# A helical minibinder for a Fundicoccus ignavus ATPase

A phenylalanine in a loop stands out in the mostly helical binding site of this target, an ATPase from Fundicoccus ignavus. It belongs to a nonpolar surface bordered by charged side chains.

Target sequence: MANINELVERVVSKETNLLEEKVANRRIETHKALEKKKNEYREKLNVEKEKIDSKIKERYQISRQSQNIAHRDQLLTEKQSLLQEVFAAAQTALDQISTEELQAFFLDVVQQFKHQGQLMILLGEVSQEKITQAWLDTLNIEGVQLQLSPNIITQEGGFIIERGGIQYNFLNETLIQDAKTKMTVEIARLFNQ

Starting binder: MSKDKTERRREILEEIAPPIVFIIKFLMARIDEDNDPADRAYIKLIIKVLEIALEPVLEPIDQ

Predicted starting complex, target first:
């Protein structure tokens, strides 16, 4: 049979146990909340790290591709510059060909005009001392009469043949420009490799 | 640095020669097919221009 002191002690013990259980449960809840927060931060950091790694990889690929394009473009520019130098040298060499060589080319050209009658020859300034009326008069081309024009084409080499108002242009600059044009497809193919 | 550029220039010049040779051969094959004597004469001079352009491309650097 319980006395008053035993009843009071059981009530206090019961309240103490309830408070201890309540504190223990709050500790468990706090620990679970902390671990959940810790895991959420870890997942967030991992996701952010993956996004950063992916962006770095993507930017590296773009940067490498841009550098390869720039290098190819520099090479294409160098090839085009050297090609212009080659044709500039060819123009100079063509302007400086010997009298014999120019006369051979002229004769080859005029022989294609057999039976065409009167031809007027307009000389480029650079070539005027290499072809004279006296030399033209020594040529015996069937059905053709050759006459030098008093008109000289300034700052040019080569010649123009005029027949009945039609002009056939064999000036050195024209030949060089046409040679460049005829190479346009091959130049584009070479420089687009 | 200057030697690197000289070697690069030579390499590029050697790459230009095949296109020039191709056009010369193409024009030579077409010259007899042209019915206009003035055009044939013009094509012959274009071939000469290309041959002149080819000379410095094929010349080895001095030695």
């Amino acid at each position: 049979m319980a006395n008053i002191n035993e009843l009071v002690e059981r009530v206090v013990s019961k309240e103490t146990n309830l408070l201890e259980e309540k504190v223990a449960n709050r500790r468990i809840e706090t620990h679970k909340a902390l671990e959940k927060k810790k895991n959420e931060y870890r997942e967030k950091l991992n996701v952010e790290k993956e996004k950063i790694d992916s962006k770095i990889k993507e930017r590296y690929q773009i940067s490498r591709q841009s550098q390869n394009i720039a290098h190819r473009d520099q090479l294409l520019t160098e090839k085009q510059s050297l090609l212009q130098e080659v044709f500039a040298a060819a123009q100079t060499a063509l302007d400086q060909i010997s009298t014999e060589e120019l006369q051979a080319f002229f004769l080859d050209v005029v022989q294609q005009f057999k039976h065409q009658g009167q031809l007027m020859i307009l000389l480029g300034e650079v070539s005027q001392e290499k072809i004279t009326q006296a030399w033209l008069d020594t040529l015996n081309i069937e059905g053709v009469q050759l006459q030098l024009s008093p008109n000289i084409i300034t700052q040019e080499g080569g010649f123009i043949i005029e027949r009945g108002g039609i002009q056939y242009n064999f000036l050195n600059e024209t030949l060089i420009q046409d040679a460049k044009t005829k190479m346009t497809v091959e130049i584009a193919r070479l420089f687009n490799q | 640095m200057s030697k690197d550029k000289t070697e690069r220039r030579r390499e590029i010049l050697e790459e230009i020669a095949p296109p020039i040779v191709f056009i010369i051969k193409f024009l030579m094959a077409r010259i007899d097919e042209d019915n206009d004597p003035a055009d044939r004469a013009y094509i012959k001079l274009i071939i000469k221009v290309l041959e002149i352009a080819l000379e410095p491309v094929l010349e080895p650097i001095d030695q």

All structures and binding changes described here are computed predictions, not laboratory measurements.

The binder has 63 residues and meets the target with two helices. Helix 2 lays A41, Y42 and L45 against that phenylalanine, target F170, and continues toward target F87 and A90. Helix 1 runs from target K79 and L82 to M183 and E186. Each mutant is made from and compared with the template, meaning the best design so far.

## Helix 1 flank and helix 2 core

With L27→I, the binder is predicted to hold the target far less firmly. In the template, L27 of helix 1 rests against target K182. Isoleucine is just as nonpolar but branches closer to the backbone, which may fit this helical position poorly. The mutant cannot be placed reliably on the target, so the cause is uncertain. L27 stays.

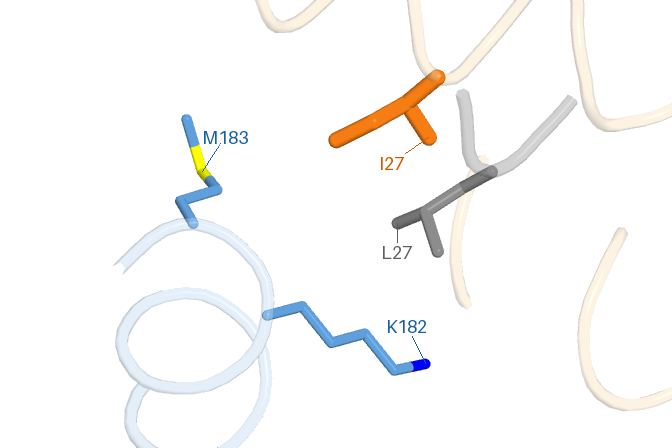
L27→I beside target K182 and M183, with the old side chain in gray, the new one in orange and target residues in blue. Throughout, dashed lines are the polar contacts of just the one model drawn; the description keeps to bonds found in a majority of the models.

As for R8→K with V49→I, the binder ends up binding worse in the prediction. R8 in helix 1 only grazes target L75 and E78, whereas V49 in helix 2 sits against target L175 and I176. A larger side chain could crowd that spot, but the mutant's placement is unreliable and neither substitution is tested alone. Neither is kept.

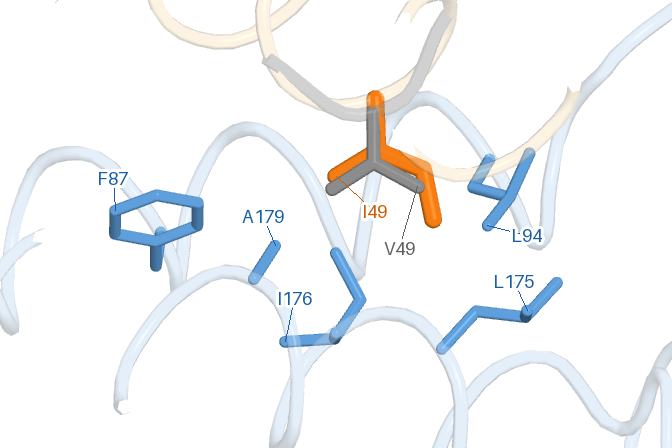
V49→I among target F87, L94, L175, I176 and A179.

## Helix 2 along the target's F105 to F113 stretch

All told, the A38→G mutant is predicted to bind the target much more strongly. Near the start of helix 2, A38 presses against target F113 and Y168, while glycine only brushes these and F170. Elsewhere, binder P37 gains contact with target F113, binder P19 with target M183 and binder I23 with target K182, which binder L27 no longer touches. Losing the methyl group, or gaining backbone freedom, may let both helices settle differently. This mutant becomes the template.

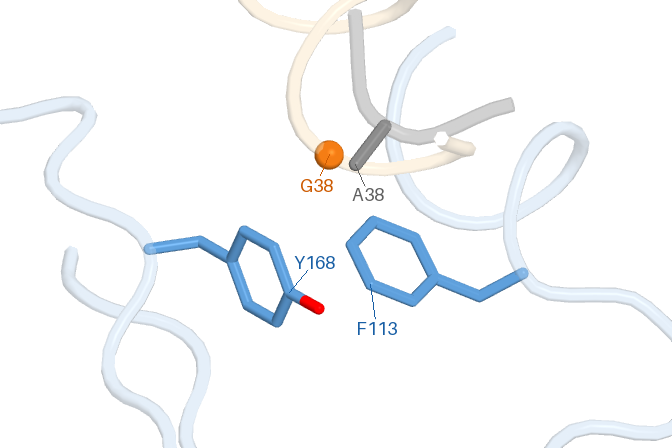
A38→G next to target F113 and Y168.

When K44→D is introduced into the template, predicted binding declines sharply. K44 in helix 2 makes only glancing contact with target Q112, and the mutant has no dependable bound structure. Target D108 is nearby, so replacing a positive charge with a negative one plausibly brings repulsion. The template keeps its lysine.

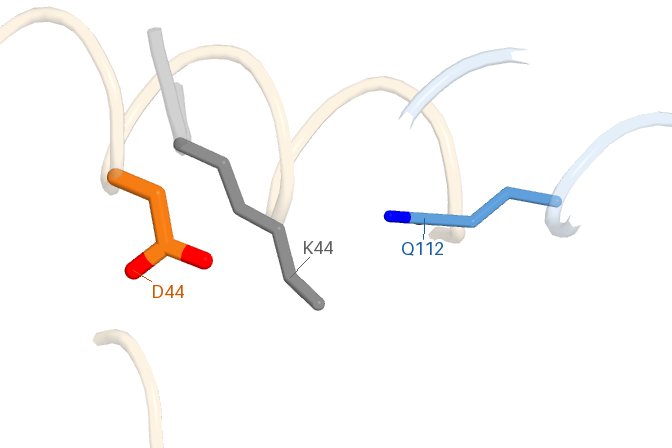
K44→D near target Q112.

K48→R together with V49→N may render the binder far less potent at binding, according to the prediction. Binder K48 lies against target F105 and forms a salt bridge with target D108, while binder V49 now touches target L175, I176 and A179. Arginine preserves the charge, but asparagine brings a polar amide into nonpolar surroundings, making it the likelier culprit. With paired substitutions and no trustworthy placement, that remains a guess. Both are dropped.

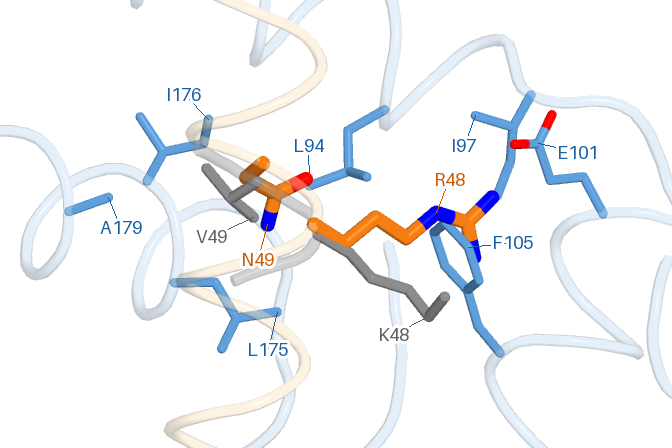
V49→N and K48→R, laid onto the earlier design's pose, with target residues including F105, L175, I176 and A179.

With K44→W, the binder is expected to hold the target much less firmly. Tryptophan trades the light touch on target Q112 for contact with target D108, but binder P19, I23 and V49 lose their respective contacts with target M183, K182 and A179. The bulky ring may nudge the binder out of position. Both replacements of K44 also remove a positive charge near D108, a possible shared cause. The template is unchanged.

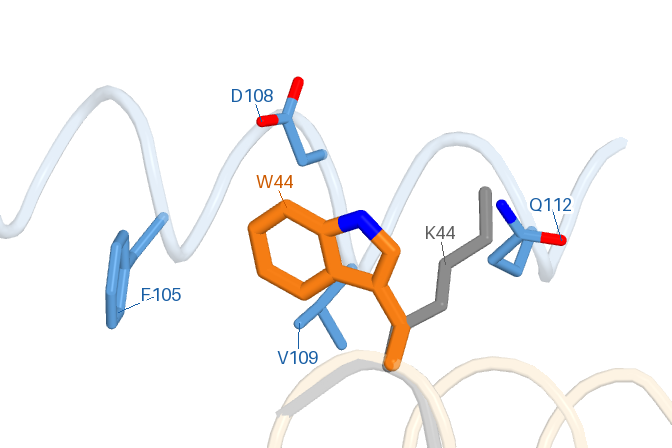
K44→W with target F105, D108, V109 and Q112.

## The patches around target M183 and V86

As for I20→L, the modelled binder ends up binding about as well as before. Either side chain reaches from helix 1 to target M183, and binder L27 regains contact with target K182. The flexible methionine seems to accommodate both nonpolar shapes. The template retains I20.

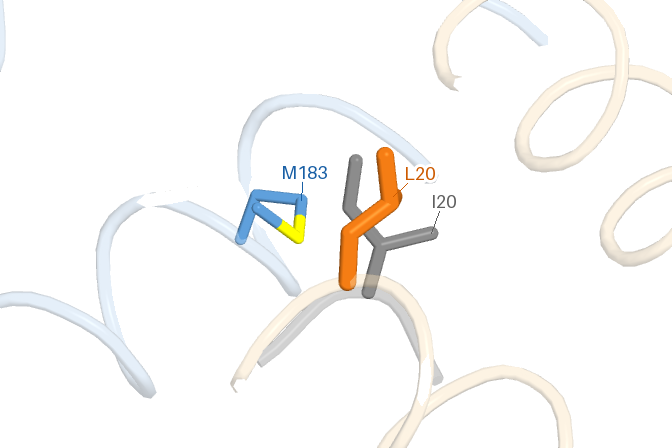
I20→L against target M183.

All told, the P56→V mutant is computed to bind the target more strongly. P56, late in helix 2, has no lasting contact with the target, whereas valine meets target V86 and A89. Proline also lacks the backbone NH used in helical hydrogen bonds, so the gain may reflect a more regular helix as well as new nonpolar contact. V56 joins G38 in the template.

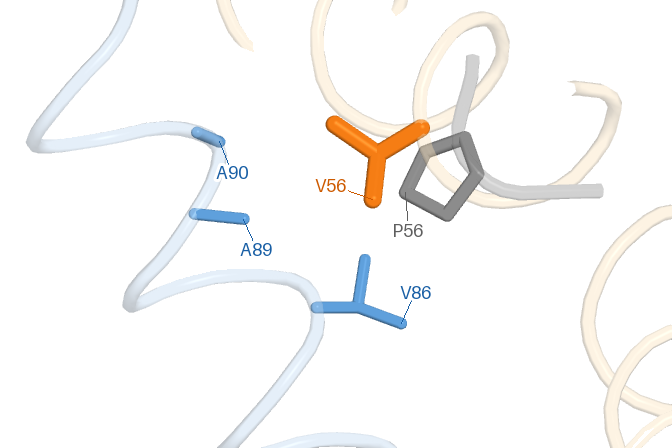
P56→V near target V86, A89 and A90, with the old binder laid onto the new pose.

## The central face and its rim

When Y42→R is introduced into the template, predicted binding declines. Y42 in helix 2 lies against target F170, L175 and D178 and hydrogen-bonds to D178. Arginine instead makes a salt bridge with D178 and a hydrogen bond to the backbone of target N169. Binder I46 shifts from target L175 to K182, and binder I16 loses target L82. The new polar links apparently do not repay the loss of the ring's packing, and Y42 stays.

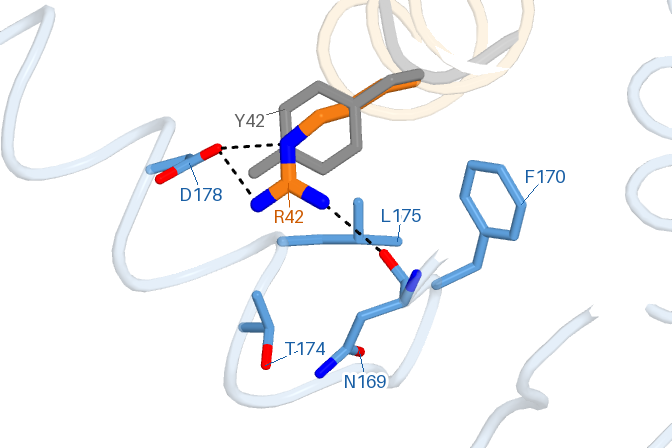
Y42→R among target N169, F170, T174, L175 and D178.

V49→T is predicted to leave the binder about as potent at binding as the template. Threonine keeps the contacts with target L175 and I176 but loses A179. It has nearly the shape of valine, which suggests that a compact, branched side chain suits this position even with a hydroxyl on it. The substitution is not carried forward.

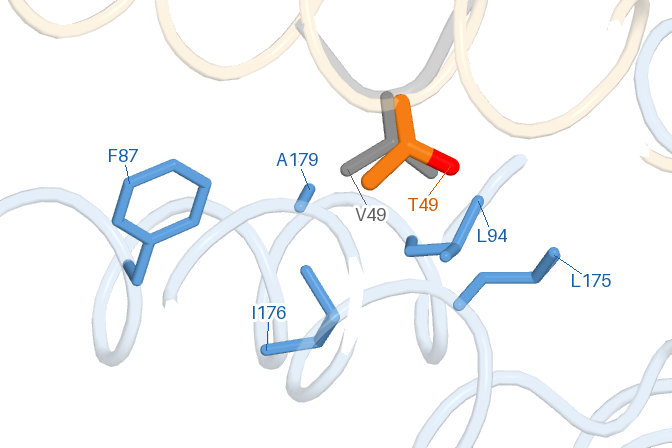
V49→T surrounded by target F87, L94, L175, I176 and A179.

With P18→W and F22→G, the binder is expected to hold the target about as firmly. Both lie in helix 1. Position 18 makes no persistent target contact as either residue, and glycine gives up the contact of F22 with target E186, while binder I46 picks up target K182. The phenyl ring thus looks dispensable, unless the substitutions offset each other. Neither enters the template.

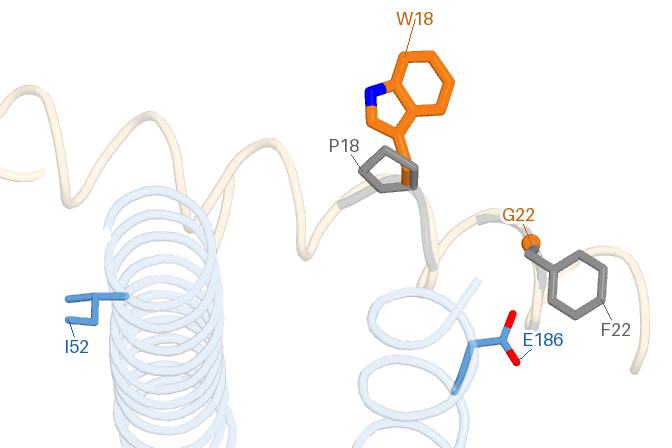
F22→G and P18→W with the target's I52 and E186.

As for L45→M, predicted binding ends up about where it was. From the middle of helix 2, methionine touches the same target residues as leucine: F105, V109, F170 and L175. A flexible nonpolar side chain of similar volume appears to fill this hydrophobic patch equally well. L45 is retained.

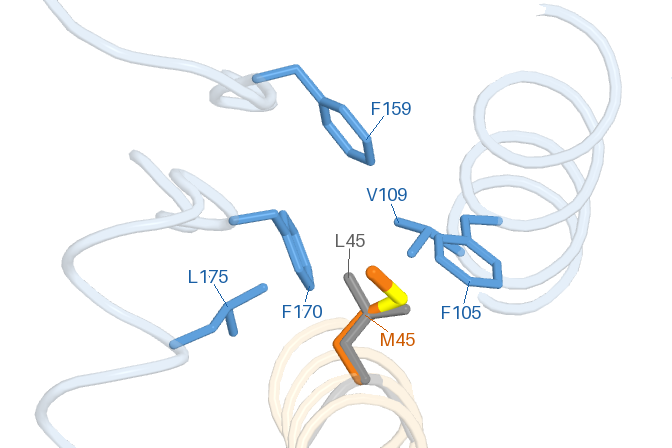
L45→M among target F105, V109, F159, F170 and L175.

## Helix 2 along the target's V86 to A90 stretch

All told, the A53→L mutant is predicted to bind the target far more weakly. Binder A53 sits against target F87, and leucine extends to target V86 and A90 as well. Binder L50 and V56 gain contact with target M183 and A90, respectively, but binder I16, P19 and V49 come away from target L82, M183 and A179. Leucine probably acts as a wedge where the helices approach closely, adding local contact at the expense of the wider fit. Alanine stays.

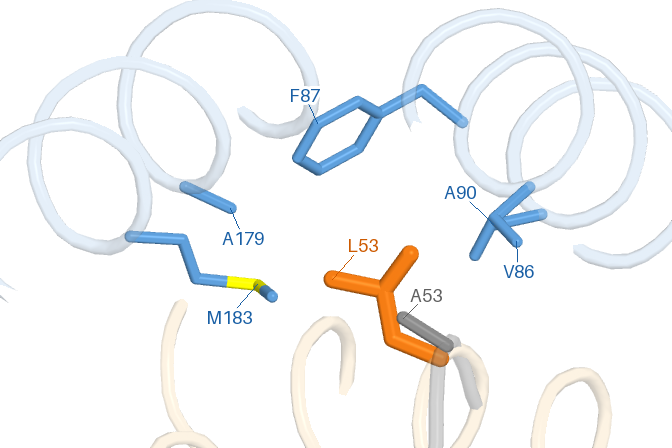
A53→L with target V86, F87, A90, A179 and M183.

When P18→I and V56→I are introduced into the template, computed binding holds steady. Binder I18 reaches the target's I52, and binder P19 adds contact with target E186. At binder position 56, isoleucine touches target A89 and A90 where valine touched V86 and A89. Either branched side chain seems acceptable there, though the pairing could hide opposing effects. Neither substitution is adopted.

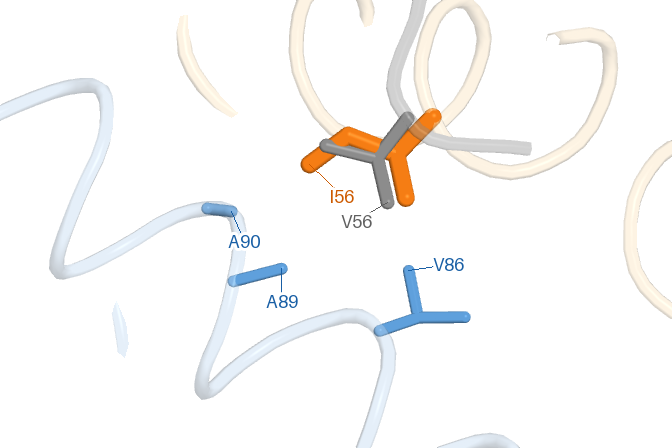
V56→I beside target V86, A89 and A90.

## The acidic borders and the helix ends

E11→D combined with Y42→R may render the binder less potent at binding, as modelled. Position 11 in helix 1 has no stable target contact with either acid. Binder R42 again bonds to target D178 and the N169 backbone while giving up the ring's contacts with F170 and L175. Binder I46 and V49 also lose target L175. The resemblance to Y42→R alone points to arginine as the cause, and the template stands.

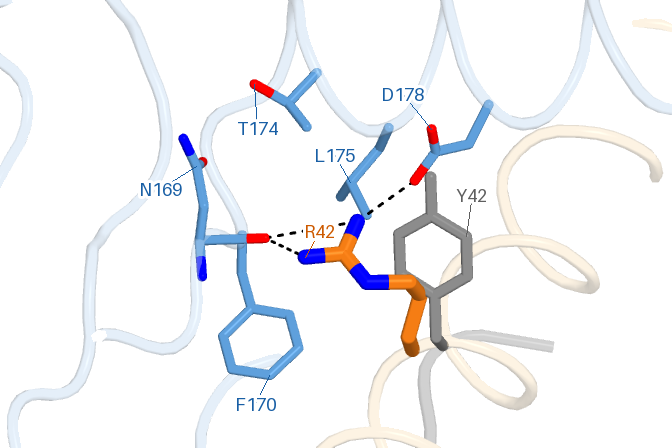
Y42→R with target N169, F170, T174, L175 and D178.

With P19→A and P60→K, the binder is predicted to hold the target more firmly. In helix 1, P19 touches target M183, I187 and L190, of which alanine keeps only M183. Near the end of helix 2, lysine forms a salt bridge with target E85 where proline had no regular partner. Binder I46 gains target K182, and binder I16 loses target L82. The charge pair may help, as may removing prolines from helices, but the credit cannot be divided. Both substitutions enter the template.

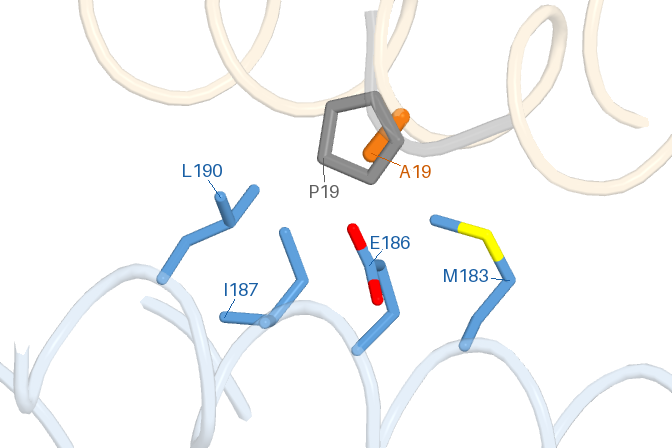
P19→A near target M183, E186, I187 and L190.

As for F22→H with G38→S, the binder is expected to end up binding about as well as before. Histidine only skims target E186 and R189, consistent with a minor role for F22. Serine restores closer contact with target F113 and Y168, while binder P37 loses target F113 and Q116 and binder A19 loses target M183. Since serine is tolerated in this pairing, size alone does not explain glycine's earlier advantage over alanine. Neither substitution is kept.

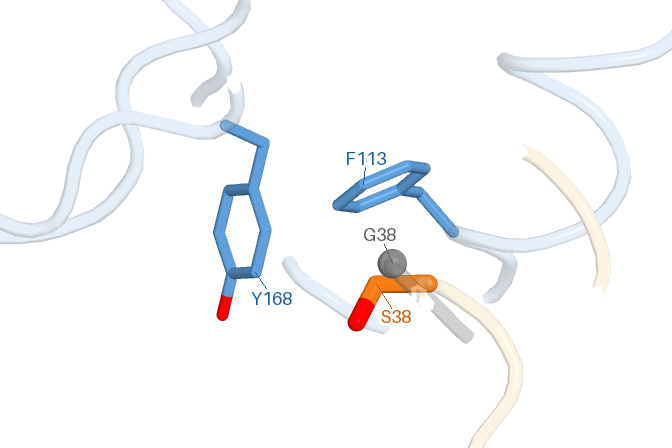
G38→S next to target F113 and Y168.

## The whole interface

The best design carries P19→A, A38→G, P56→V and P60→K. It is predicted to bind far better than the starting binder, and its interface is modelled with confidence.

Final binder: MSKDKTERRREILEEIAPAIVFIIKFLMARIDEDNDPGDRAYIKLIIKVLEIALEVVLEKIDQ

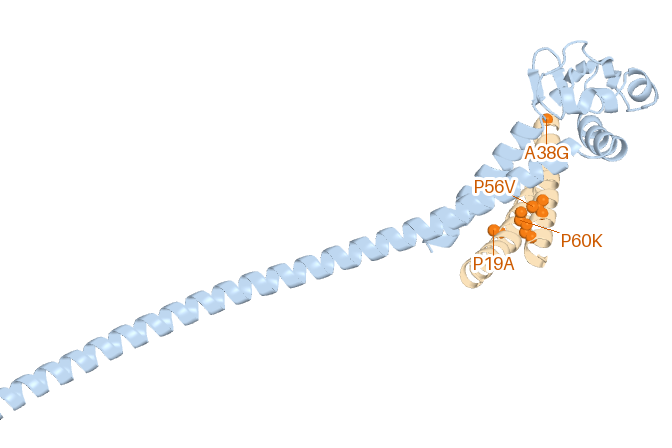
The final complex, with the target in pale blue, the binder in pale orange and side chains that differ from the start as orange spheres.

The predictions favor a binder whose helix 2 presents a closely fitted nonpolar face. Tyrosine at binder position 42 both covers target F170 and L175 and hydrogen-bonds to D178. Binder position 45 takes leucine or methionine, 49 a compact valine or threonine, and 53 a small alanine against target F87. A branched nonpolar residue at 56 extends this face, and glycine is preferred to alanine at 38. On helix 1, isoleucine or leucine at 20 suits target M183, leucine is favored at 27, and positions 18 and 22 appear permissive.

Along the borders, the favored design sets positive charges near target acids: binder K44 and K48 near D108, and binder R9 and K60 at E85. Of these, only K44 is tested on its own. Replacing the binder's prolines is favored at 56, and at 19 and 60 together. The predictions argue against bulk at 53, aspartate or tryptophan at 44, arginine at 42 and isoleucine at 27. Less certainly, because each comes paired with another substitution, they also disfavor isoleucine or asparagine at 49.